# Mutating an antibody against a PqqD family protein

The target was a PqqD family protein from Bacillota, or possibly one domain of it. The binder was an antibody Fv, the paired variable domains of a heavy and a light chain.

Target sequence: MSNIKVDRKGIVMIFIKDKDTEYRIDKEEFGCSIRGKGVYIEGNATVYTILEMYSNTKSVEKVVLGLKEQEEFFESDIMEMLDSVSRQFQDAGVFEEFCLAIKEFHDRNH

Starting design: VH: QVQLQESGPGLVKPSETLSLTCSVSGGSIRAFDWTWIRQPPGKGLEWVGYISQTGSTDYNPSLKSRITISVAPSKNHFSLELTSMTAADTAVYYCARGPLLFPDTFGYWGQGTLVTVSS VL: DIVMTQSPVSLPVTPGEPASISCNSSQSLVHRAGNNLLDWYLQKPGQSPKLMIYLASKRYFGVPDRFSGSGSGTDFTLKISRVEAEDVGVYYCMQNLQSPYTFGPGTRVDIK

The two are predicted to dock like this:
Amino acid sequence: MSNIKVDRKGIVMIFIKDKDTEYRIDKEEFGCSIRGKGVYIEGNATVYTILEMYSNTKSVEKVVLGLKEQEEFFESDIMEMLDSVSRQFQDAGVFEEFCLAIKEFHDRNH
Amino acid sequence: QVQLQESGPGLVKPSETLSLTCSVSGGSIRAFDWTWIRQPPGKGLEWVGYISQTGSTDYNPSLKSRITISVAPSKNHFSLELTSMTAADTAVYYCARGPLLFPDTFGYWGQGTLVTVSS
Amino acid sequence: DIVMTQSPVSLPVTPGEPASISCNSSQSLVHRAGNNLLDWYLQKPGQSPKLMIYLASKRYFGVPDRFSGSGSGTDFTLKISRVEAEDVGVYYCMQNLQSPYTFGPGTRVDIK
């Protein structure tokens, strides 16, 4: 089942529940906007793709696989992307479970 | 580790077109947004423009009619073309990249390449 | 365009002493979400610029905690609690609230 939604104005969005917070991610022309836990964050289009895959799978391992197979990224690039976004989410105090899952995946596959 | 390296001519004649390439090693070009910034000798920094991973561009209005920024993903390069060069365009040209969140916070820079416009 | 100004133009320092650099913008840099879209860069002699502070107050990865950023709206400050010899260079603020993104003219920090 797809987690992609469209509102009355045609805005494409997804929702991710992470611990006790539900985050709204709106697809934007520049990439995405992310709202939840009282913060606002902008991401590029790659961030939107990562979060969309995560919303559908709730698995960092499957996000990595999807990025390799569907988007044809090299694994080292994927690890850099996930490390970068995780660091920034942690700094903002958001996506706690996602960030922990990334750290665990990194520790297993270093 | 991601490394960026500018390449192109060091000398350009007035009215000619500058063509610069930024080579990306140790990382993917496809995931990120890419930026050109320049610095006239002894002066401050000027944002030239960027290209997003979707191919959308945003250019400094002072240069907009003369700029083209493009990506060659198969070569892991992105490029700047600047037409109708004048002495005012003499500068060190940098390619740069930000992180995935707030991508206009430039954490990665090339070494820079000096381009001199001289008759 | 948003015009950025900095003071002082030049700042001679003694190692171990604090330093403070001001940056002002011609318009508020507060995004509607409350973030201040102001970065600080250091350009050491002969080198490319390096990102030090983003969102006015957040240290970039690997930046020592002796560097701190503060301010809101149009007035921003970069502080170095105890200057080290490696901190020499030109410090630039930059706004990325609206295109074209613009830099301040720079503050040169140098050892006395």
């Amino acid at each position: 089942m797809s987690n992609i939604k469209v509102d009355r104005k045609g805005i494409v969005m997804i929702f991710i529940k992470d611990k006790d917070t539900e985050y709204r991610i709106d697809k934007e022309e520049f990439g995405c906007s992310i709202r939840g836990k009282g913060v606002y964050i902008e991401g590029n289009a790659t961030v939107y793709t990562i979060l969309e895959m995560y919303s559908n799978t709730k698995s960092v391992e499957k996000v990595v696989l999807g990025l390799k197979e569907q988007e044809e990224f090299f694994e080292s690039d994927i690890m850099e992307m996930l490390d970068s976004v995780s660091r920034q989410f942690q700094d903002a105090g958001v996506f706690e479970e996602f960030c922990l899952a990334i750290k665990e995946f990194h520790d297993r596959n270093h | 580790q991601v490394q960026l390296q500018e390449s192109g001519p060091g000398l350009v004649k007035p009215s000619e077109t500058l063509s610069l390439t930024c080579s990306v090693s140790g990382g993917s070009i496809r995931a990120f947004d890419w930026t050109w910034i320049r610095q006239p000798p002894g002066k401050g920094l000027e944002w030239v423009g960027y290209i997003s991973q979707t191919g959308s561009t945003d250019y400094n209005p002072s240069l907009k009619s003369r700029i083209t920024i493009s990506v060659a993903p198969s070569k892991n390069h992105f490029s700047l073309e600047l037409t109708s060069m004048t002495a005012a365009d003499t500068a060190v040209y940098y390619c740069a990249r930000g992180p995935l969140l707030f991508p206009d916070t430039f954490g990665y820079w090339g070494q820079g390449t000096l381009v001199t416009v001289s008759s | 365009d948003i015009v950025m100004t900095q003071s002082p133009v030049s700042l001679p320092v003694t190692p171990g002493e604090p330093a403070s650099i001001s940056c002002n913008s011609s318009q508020s840099l507060v995004h509607r979400a409350g973030n201040n879209l102001l970065d600080w860069y250091l350009q050491k002699p002969g080198q490319s610029p390096k990102l030090m502070i983003y969102l006015a107050s957040k240290r970039y990865f690997g930046v020592p905690d002796r560097f701190s950023g503060s301010g809101s709206g149009t007035d921003f400050t970069l502080k170095i609690s105890r200057v080290e010899a490696e901190d020499v260079g030109v410090y630039y603020c930059m706004q990325n609230l609206q295109s074209p993104y613009t830099f301040g003219p720079g503050t040169r920090v140098d050892i006395k």

The site spanned a strand around Tyr40 to Glu42, a turn at Asn44 leading into a helix, a loop around Phe73, and a helical face from Asp77 to Asp91. Binder residues are labelled heavy or light, and all others belong to the target. Numbering is sequential along each chain.

Every structure and binding outcome here was computed, not measured. Each design was compared with the baseline, the best design up to that point.

## Light Ala33→Asn

Light Ala33, in CDR-L1, rested against Tyr40. With Asn there, the predicted grip on the target loosened, and the mutation was dropped. No reliable pose emerged, so it is only a guess that a larger, polar side chain fitted poorly beside the ring.

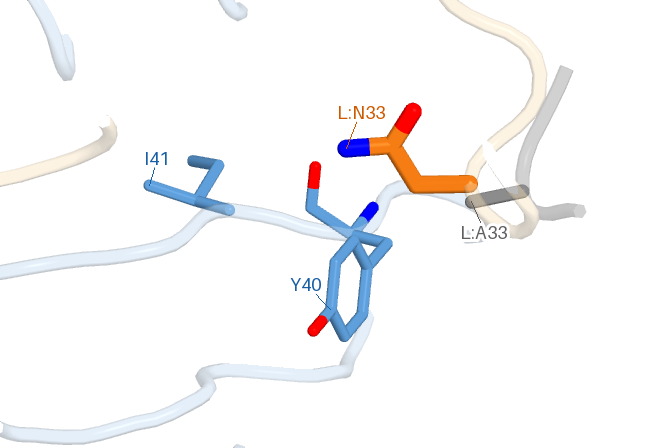
Light Ala33→Asn overlaid on the baseline pose near Tyr40 and Ile41, with the old side chain gray, the new one orange and target residues blue. Only one of the repeated predictions is pictured each time, with dashes for its possible hydrogen bonds; a bond that most other predictions lack is treated as absent in the text.

## Heavy Gln53→Tyr + Leu100→Asn

Heavy Gln53, in CDR-H2, touched Ala45 and hydrogen-bonded to Thr46. Heavy Leu100, in CDR-H3, lay against Val47 and Met81 and paired its backbone with Asn44. The variant was predicted to fall far short of the baseline and was discarded. Its pose was uncertain, and this design could not separate added bulk at one position from lost hydrophobic packing at the other.

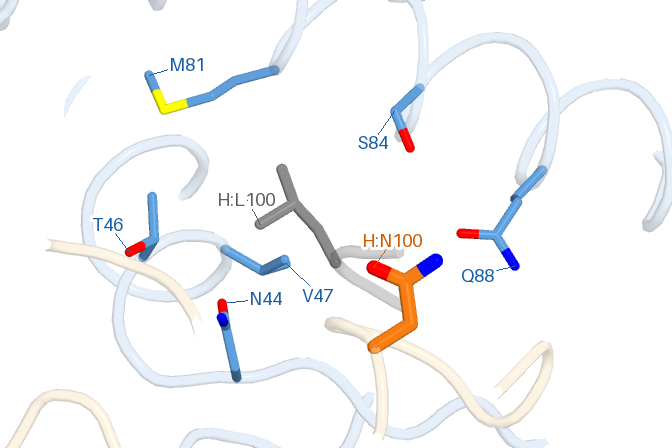
Heavy Leu100→Asn overlaid on the baseline pose near Asn44, Val47 and Met81.

## Light Phe61→Tyr

Light Phe61, in CDR-L2, had no consistent target contact. With Tyr, the modelled binder held on about as firmly, so Phe stayed. Tyr hydrogen-bonded to Asp91, but an exposed bond may gain little over bonding to water.

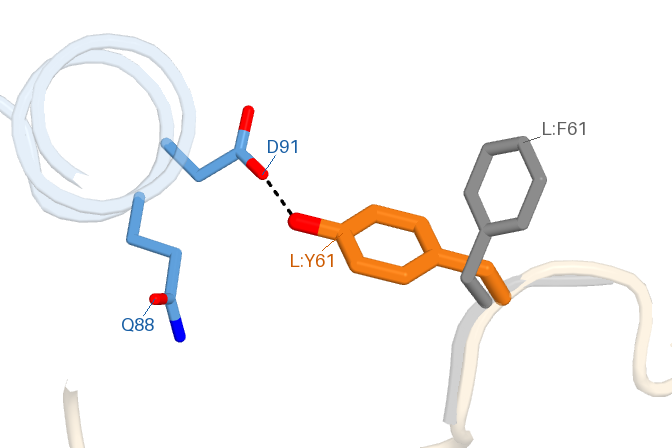
Light Phe61→Tyr near Gln88 and Asp91, with the old binder overlaid on the new pose.

## Heavy Gln53→Asp + Ser56→Arg

Heavy Gln53 met Ala45 and Thr46, while its CDR-H2 neighbour heavy Ser56 made no lasting contact. The computed grip tightened greatly, and this became the baseline.

Heavy Asp53 hydrogen-bonded to Asn44 and Thr46 and to the backbone of Ala45 and Thr46. A carboxylate suits the start of a helix, where backbone NH groups lack partners. Heavy Arg56 reached Glu29 and bonded to its backbone. Either mutation could have supplied the gain.

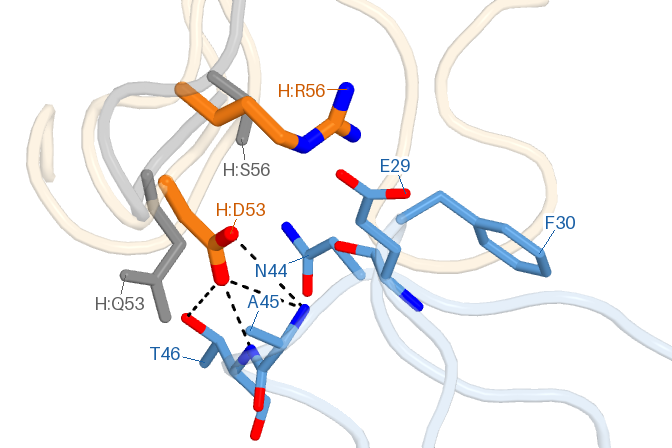
Heavy Gln53→Asp + Ser56→Arg with Glu29, Asn44, Ala45 and Thr46.

## Heavy Ser28→Val + Arg30→Lys

In CDR-H1, heavy Ser28 touched Asp77, and heavy Arg30 lay against Phe73 while bonding to the backbone of Glu71 and Glu72. The variant underperformed the baseline in the prediction and was set aside.

Heavy Val28 kept the Asp77 contact and added a backbone bond to Glu80. Heavy Lys30 kept Glu71 and Phe73 but lost Glu72, perhaps because lysine cannot spread its hydrogen bonds as arginine does. The salt bridge from heavy Arg97 to Glu80 also vanished. Neither mutation could be blamed alone.

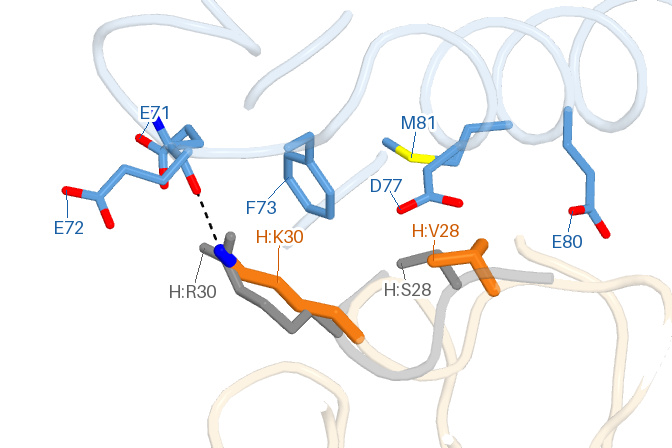
Heavy Ser28→Val + Arg30→Lys with Glu71, Glu72, Phe73, Asp77 and Glu80.

## Heavy Leu101→Pro

Heavy Leu101, in CDR-H3, nestled among Ile41, Val47, Gln88 and Phe89, with a backbone bond to Gln88. With Pro, the binder was predicted to hold far less firmly, and Leu stayed. Proline touched only Val47 and Met81, and neighbouring contacts shifted. Its short, rigid ring probably left the hydrophobic pocket underfilled and reshaped the loop.

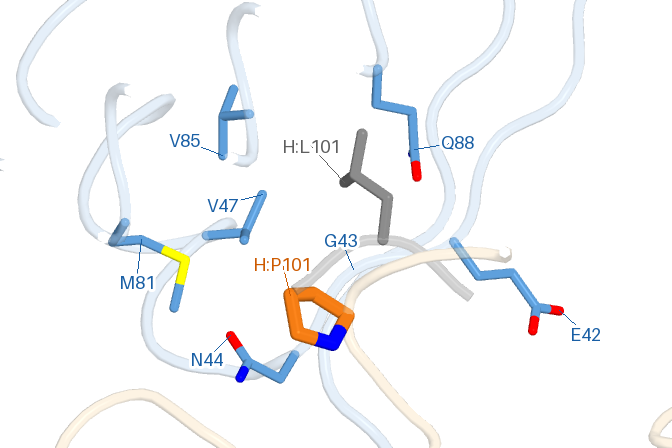
Heavy Leu101→Pro near Val47, Met81, Val85 and Gln88.

## Heavy Leu101→Ile + Pro103→Phe

Heavy Leu101 occupied that pocket, while heavy Pro103 only grazed Asn44. The modelled grip loosened, and the pair was dropped. Heavy Ile101 kept Gln88 and Phe89 but lost Ile41 and Val47, and heavy Phe103 found no stable partner. Isoleucine's earlier branch may fit less well, though removing the proline could also have mattered.

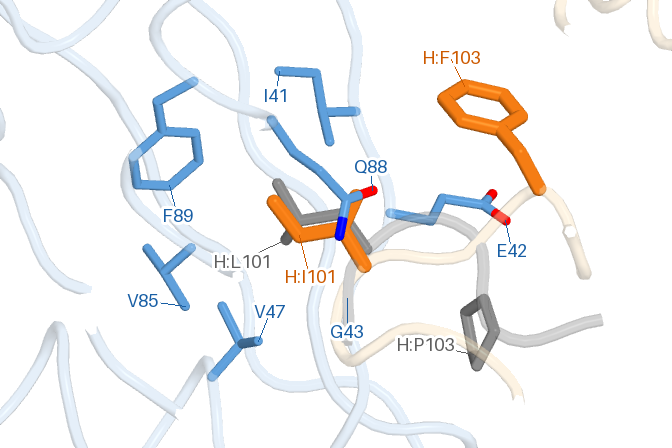
Heavy Leu101→Ile + Pro103→Phe near Ile41, Val47, Gln88 and Phe89.

## Heavy Asp53→Asn + Phe102→Lys

Heavy Asp53 engaged Asn44 through Thr46. Heavy Phe102 leaned on Ile41 and Glu42 and paired its backbone with Glu42. The variant was computed to perform much like the baseline, which stood.

Heavy Asn53 kept only a bond to Thr46. Heavy Lys102 lost Ile41 but preserved the Glu42 packing and backbone pairing, which may matter more here than an aromatic ring.

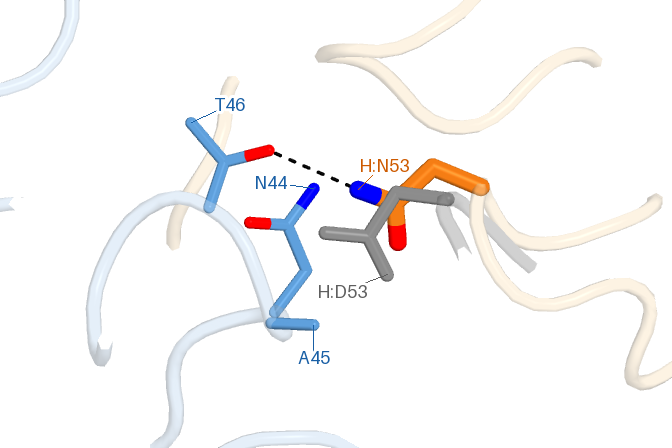
Heavy Asp53→Asn with Asn44, Ala45 and Thr46.

## Heavy Leu100→Asn

In this baseline, heavy Leu100 covered Thr46, Val47, Met81 and Val85 and paired its backbone with Asn44. With Asn, the binder held far less firmly in the model and was discarded.

Asn kept the backbone pairing and Val47, and gained hydrogen bonds to Ser84 and Gln88, but lost the other packing. Polar bonds apparently could not replace buried hydrophobic surface. This mutation might also account for the earlier loss alongside heavy Tyr53.

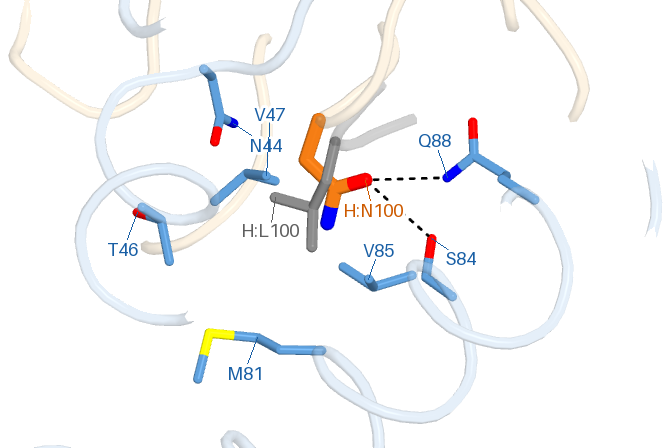
Heavy Leu100→Asn with Val47, Met81, Ser84, Val85 and Gln88.

## Heavy Pro99→Asp

Heavy Pro99, in CDR-H3, sat against Gln88. The predicted grip tightened, and Asp was carried forward. It only brushed Gln88, and heavy Leu101 lost its backbone bond to that residue, so these contacts did not explain the gain.

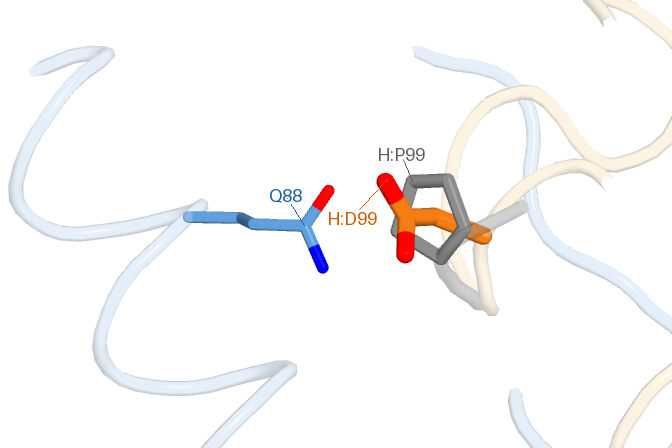
Heavy Pro99→Asp beside Gln88.

## Heavy Asp53→Gln + light His31→Arg

Heavy Asp53 sat at the helix start by Thr46, and light His31, in CDR-L1, touched Tyr40. The modelled variant roughly matched the baseline and was not adopted. Heavy Gln53 regained its original contacts with Ala45 and Thr46. Light Arg31 traded Tyr40 for a salt bridge with Glu42, possibly an even exchange.

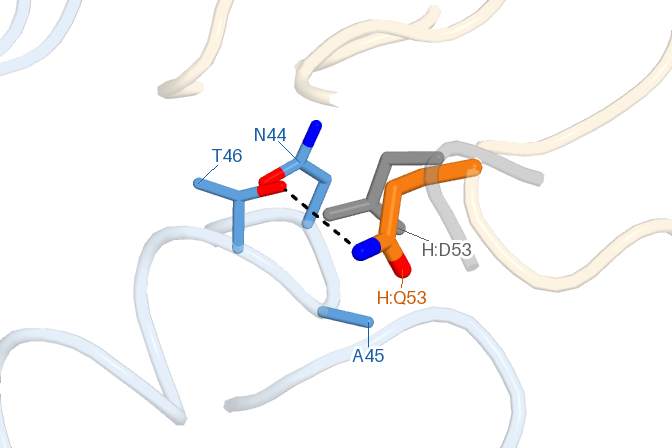
Heavy Asp53→Gln with Asn44, Ala45 and Thr46.

## Heavy Asp99→Ile + Leu101→Trp

Heavy Asp99 skimmed Gln88, while heavy Leu101 filled the pocket by Ile41, Val47 and Phe89. With both mutations, the binder was expected to hold far less firmly, and they were dropped. No dependable pose was found. Tryptophan may have been too large for the pocket, but losing the aspartate could also have hurt.

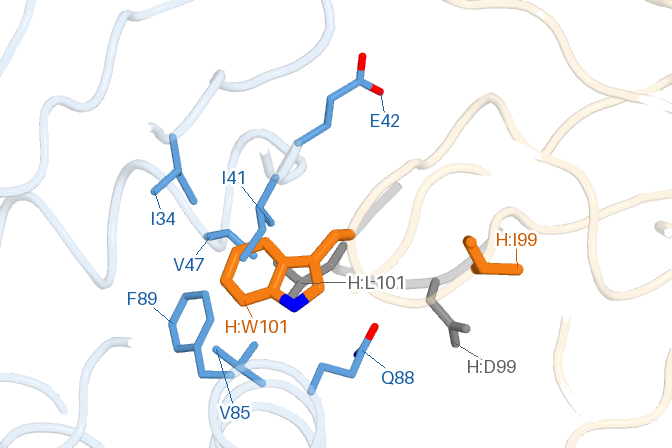
Heavy Asp99→Ile + Leu101→Trp overlaid on the baseline pose near Ile41, Val47, Gln88 and Phe89.

## Heavy Asp53→Gln

Heavy Asp53 touched Asn44 and Ala45 and bonded to Thr46 through both its side chain and backbone. The computed grip neither tightened nor loosened appreciably, so Asp stayed.

Gln kept the Ala45 contact and a Thr46 bond, as Asn had kept the latter. A polar partner for Thr46 therefore seemed sufficient. That pointed toward heavy Arg56 as the source of the earlier large gain, although it was never tested alone and the baseline had since changed.

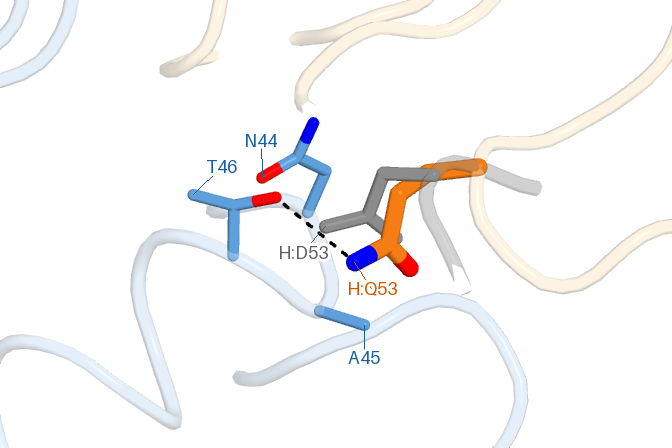
Heavy Asp53→Gln beside Asn44, Ala45 and Thr46.

## Light Leu37→Tyr

Light Leu37, in CDR-L1, had no regular contact with the target. The variant was predicted to outperform the baseline and replaced it. Tyr both lay against Glu42 and hydrogen-bonded to it, so extra reach and a hydroxyl probably let an idle position contribute. Heavy Phe32 also gained contact with Met81.

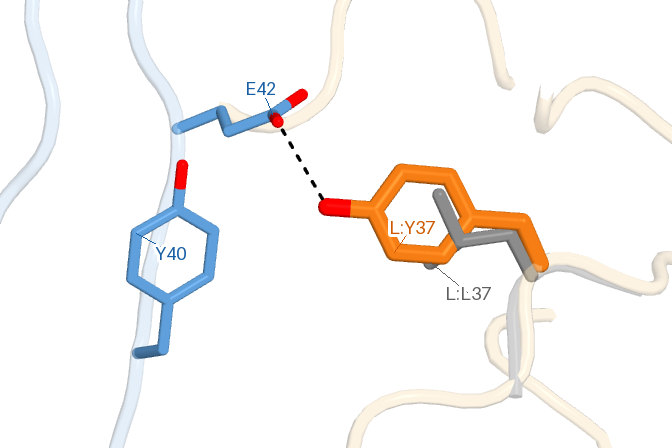
Light Leu37→Tyr near Tyr40 and Glu42, with the old binder overlaid on the new pose.

## Heavy Phe32→Ala

Heavy Phe32, in CDR-H1, spread across Glu80, Met81 and Ser84. With Ala, the modelled binder held about as firmly, and Phe was retained. Ala merely grazed Asn44. The ring may have contributed little, or small contact gains elsewhere may have offset its removal.

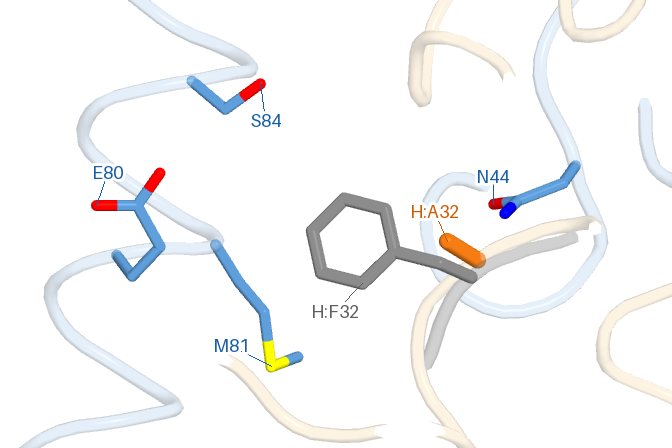
Heavy Phe32→Ala with Asn44, Glu80, Met81 and Ser84.

## Light His31→Tyr + Tyr37→Leu

Light His31 touched Tyr40, and light Tyr37 bonded to Glu42. The predicted grip hardly changed, and the baseline stood.

Light Leu37 lost Glu42, while light Tyr31 only brushed Phe30, Tyr40 and Glu42. A new salt bridge from light Arg32 to Glu28 may have compensated, but the pairing left unclear why undoing an earlier gain cost so little.

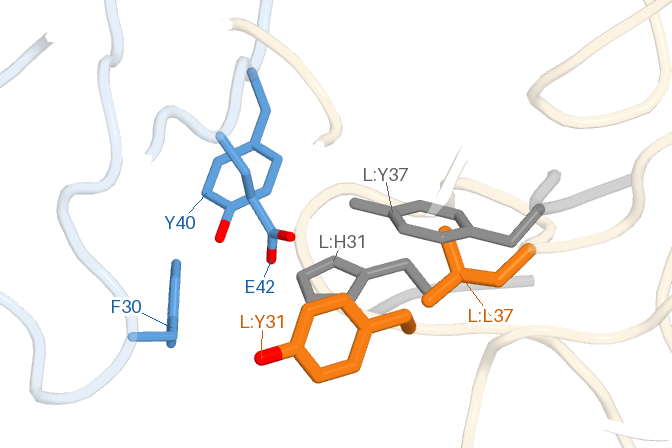
Light His31→Tyr + Tyr37→Leu with Phe30, Tyr40 and Glu42.

## Heavy Arg30→Trp

Heavy Arg30 bonded to the Glu71 backbone and rested on Phe73. The variant fell below the baseline in the prediction and was dropped. Trp kept Phe73 but lost the bond, and heavy Phe32 lost contact with Glu80 and Ser84. Together with the lysine design, this suggested that the acidic loop preferred arginine's combination of charge, reach and hydrogen bonding.

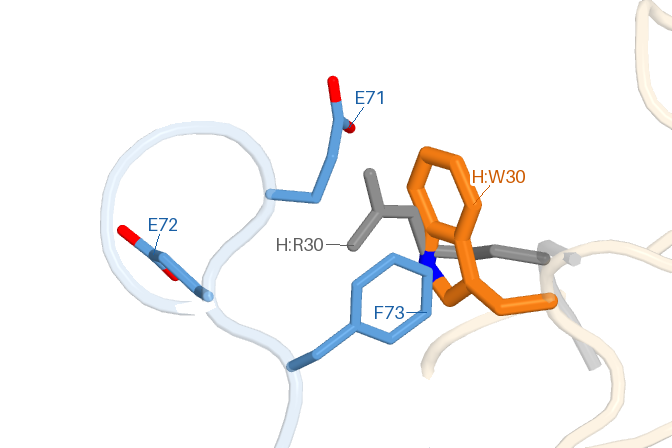
Heavy Arg30→Trp with Glu71, Glu72 and Phe73.

## The final design

The best design carried heavy Gln53→Asp + Ser56→Arg + Pro99→Asp + light Leu37→Tyr. It was predicted to bind far better than the start, with a confidently modelled interface.

Final design: VH: QVQLQESGPGLVKPSETLSLTCSVSGGSIRAFDWTWIRQPPGKGLEWVGYISDTGRTDYNPSLKSRITISVAPSKNHFSLELTSMTAADTAVYYCARGDLLFPDTFGYWGQGTLVTVSS VL: DIVMTQSPVSLPVTPGEPASISCNSSQSLVHRAGNNYLDWYLQKPGQSPKLMIYLASKRYFGVPDRFSGSGSGTDFTLKISRVEAEDVGVYYCMQNLQSPYTFGPGTRVDIK

In this model, heavy Asp99 hydrogen-bonded to Ser84 and formed a salt bridge with Arg87, a possible reason for its benefit. Heavy Arg56 showed no steady contact, leaving its role uncertain.

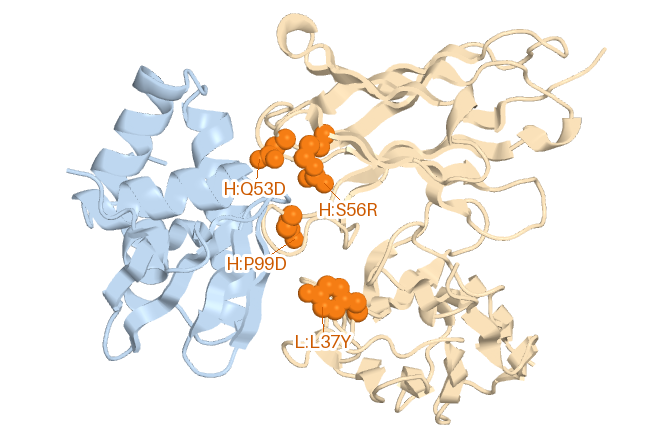
The final complex, with the target pale blue, the binder pale orange and the mutated side chains as orange spheres.

## What this target wants

The predictions favored a hydrophobic centre: leucines at heavy 100 and 101 against Ile41, Val47, Met81, Val85 and Phe89, with CDR-H3 backbone pairing to Glu42 and Asn44. Around it, they favored arginine at heavy 30 for the Glu71 loop, aspartate at heavy 99 near Arg87, and tyrosine at light 37 for Glu42. A polar residue at heavy 53 for Thr46, combined with arginine at heavy 56, also scored among the favored choices.

They argued against asparagine at heavy 100 or light 33, proline at heavy 101 and tryptophan at heavy 30. Isoleucine and tryptophan at heavy 101 also looked risky, though each was tried only in a pair. Heavy 32, heavy 102, light 31 and light 61 appeared more tolerant, and an extra polar bond at the rim did not reliably improve predicted binding.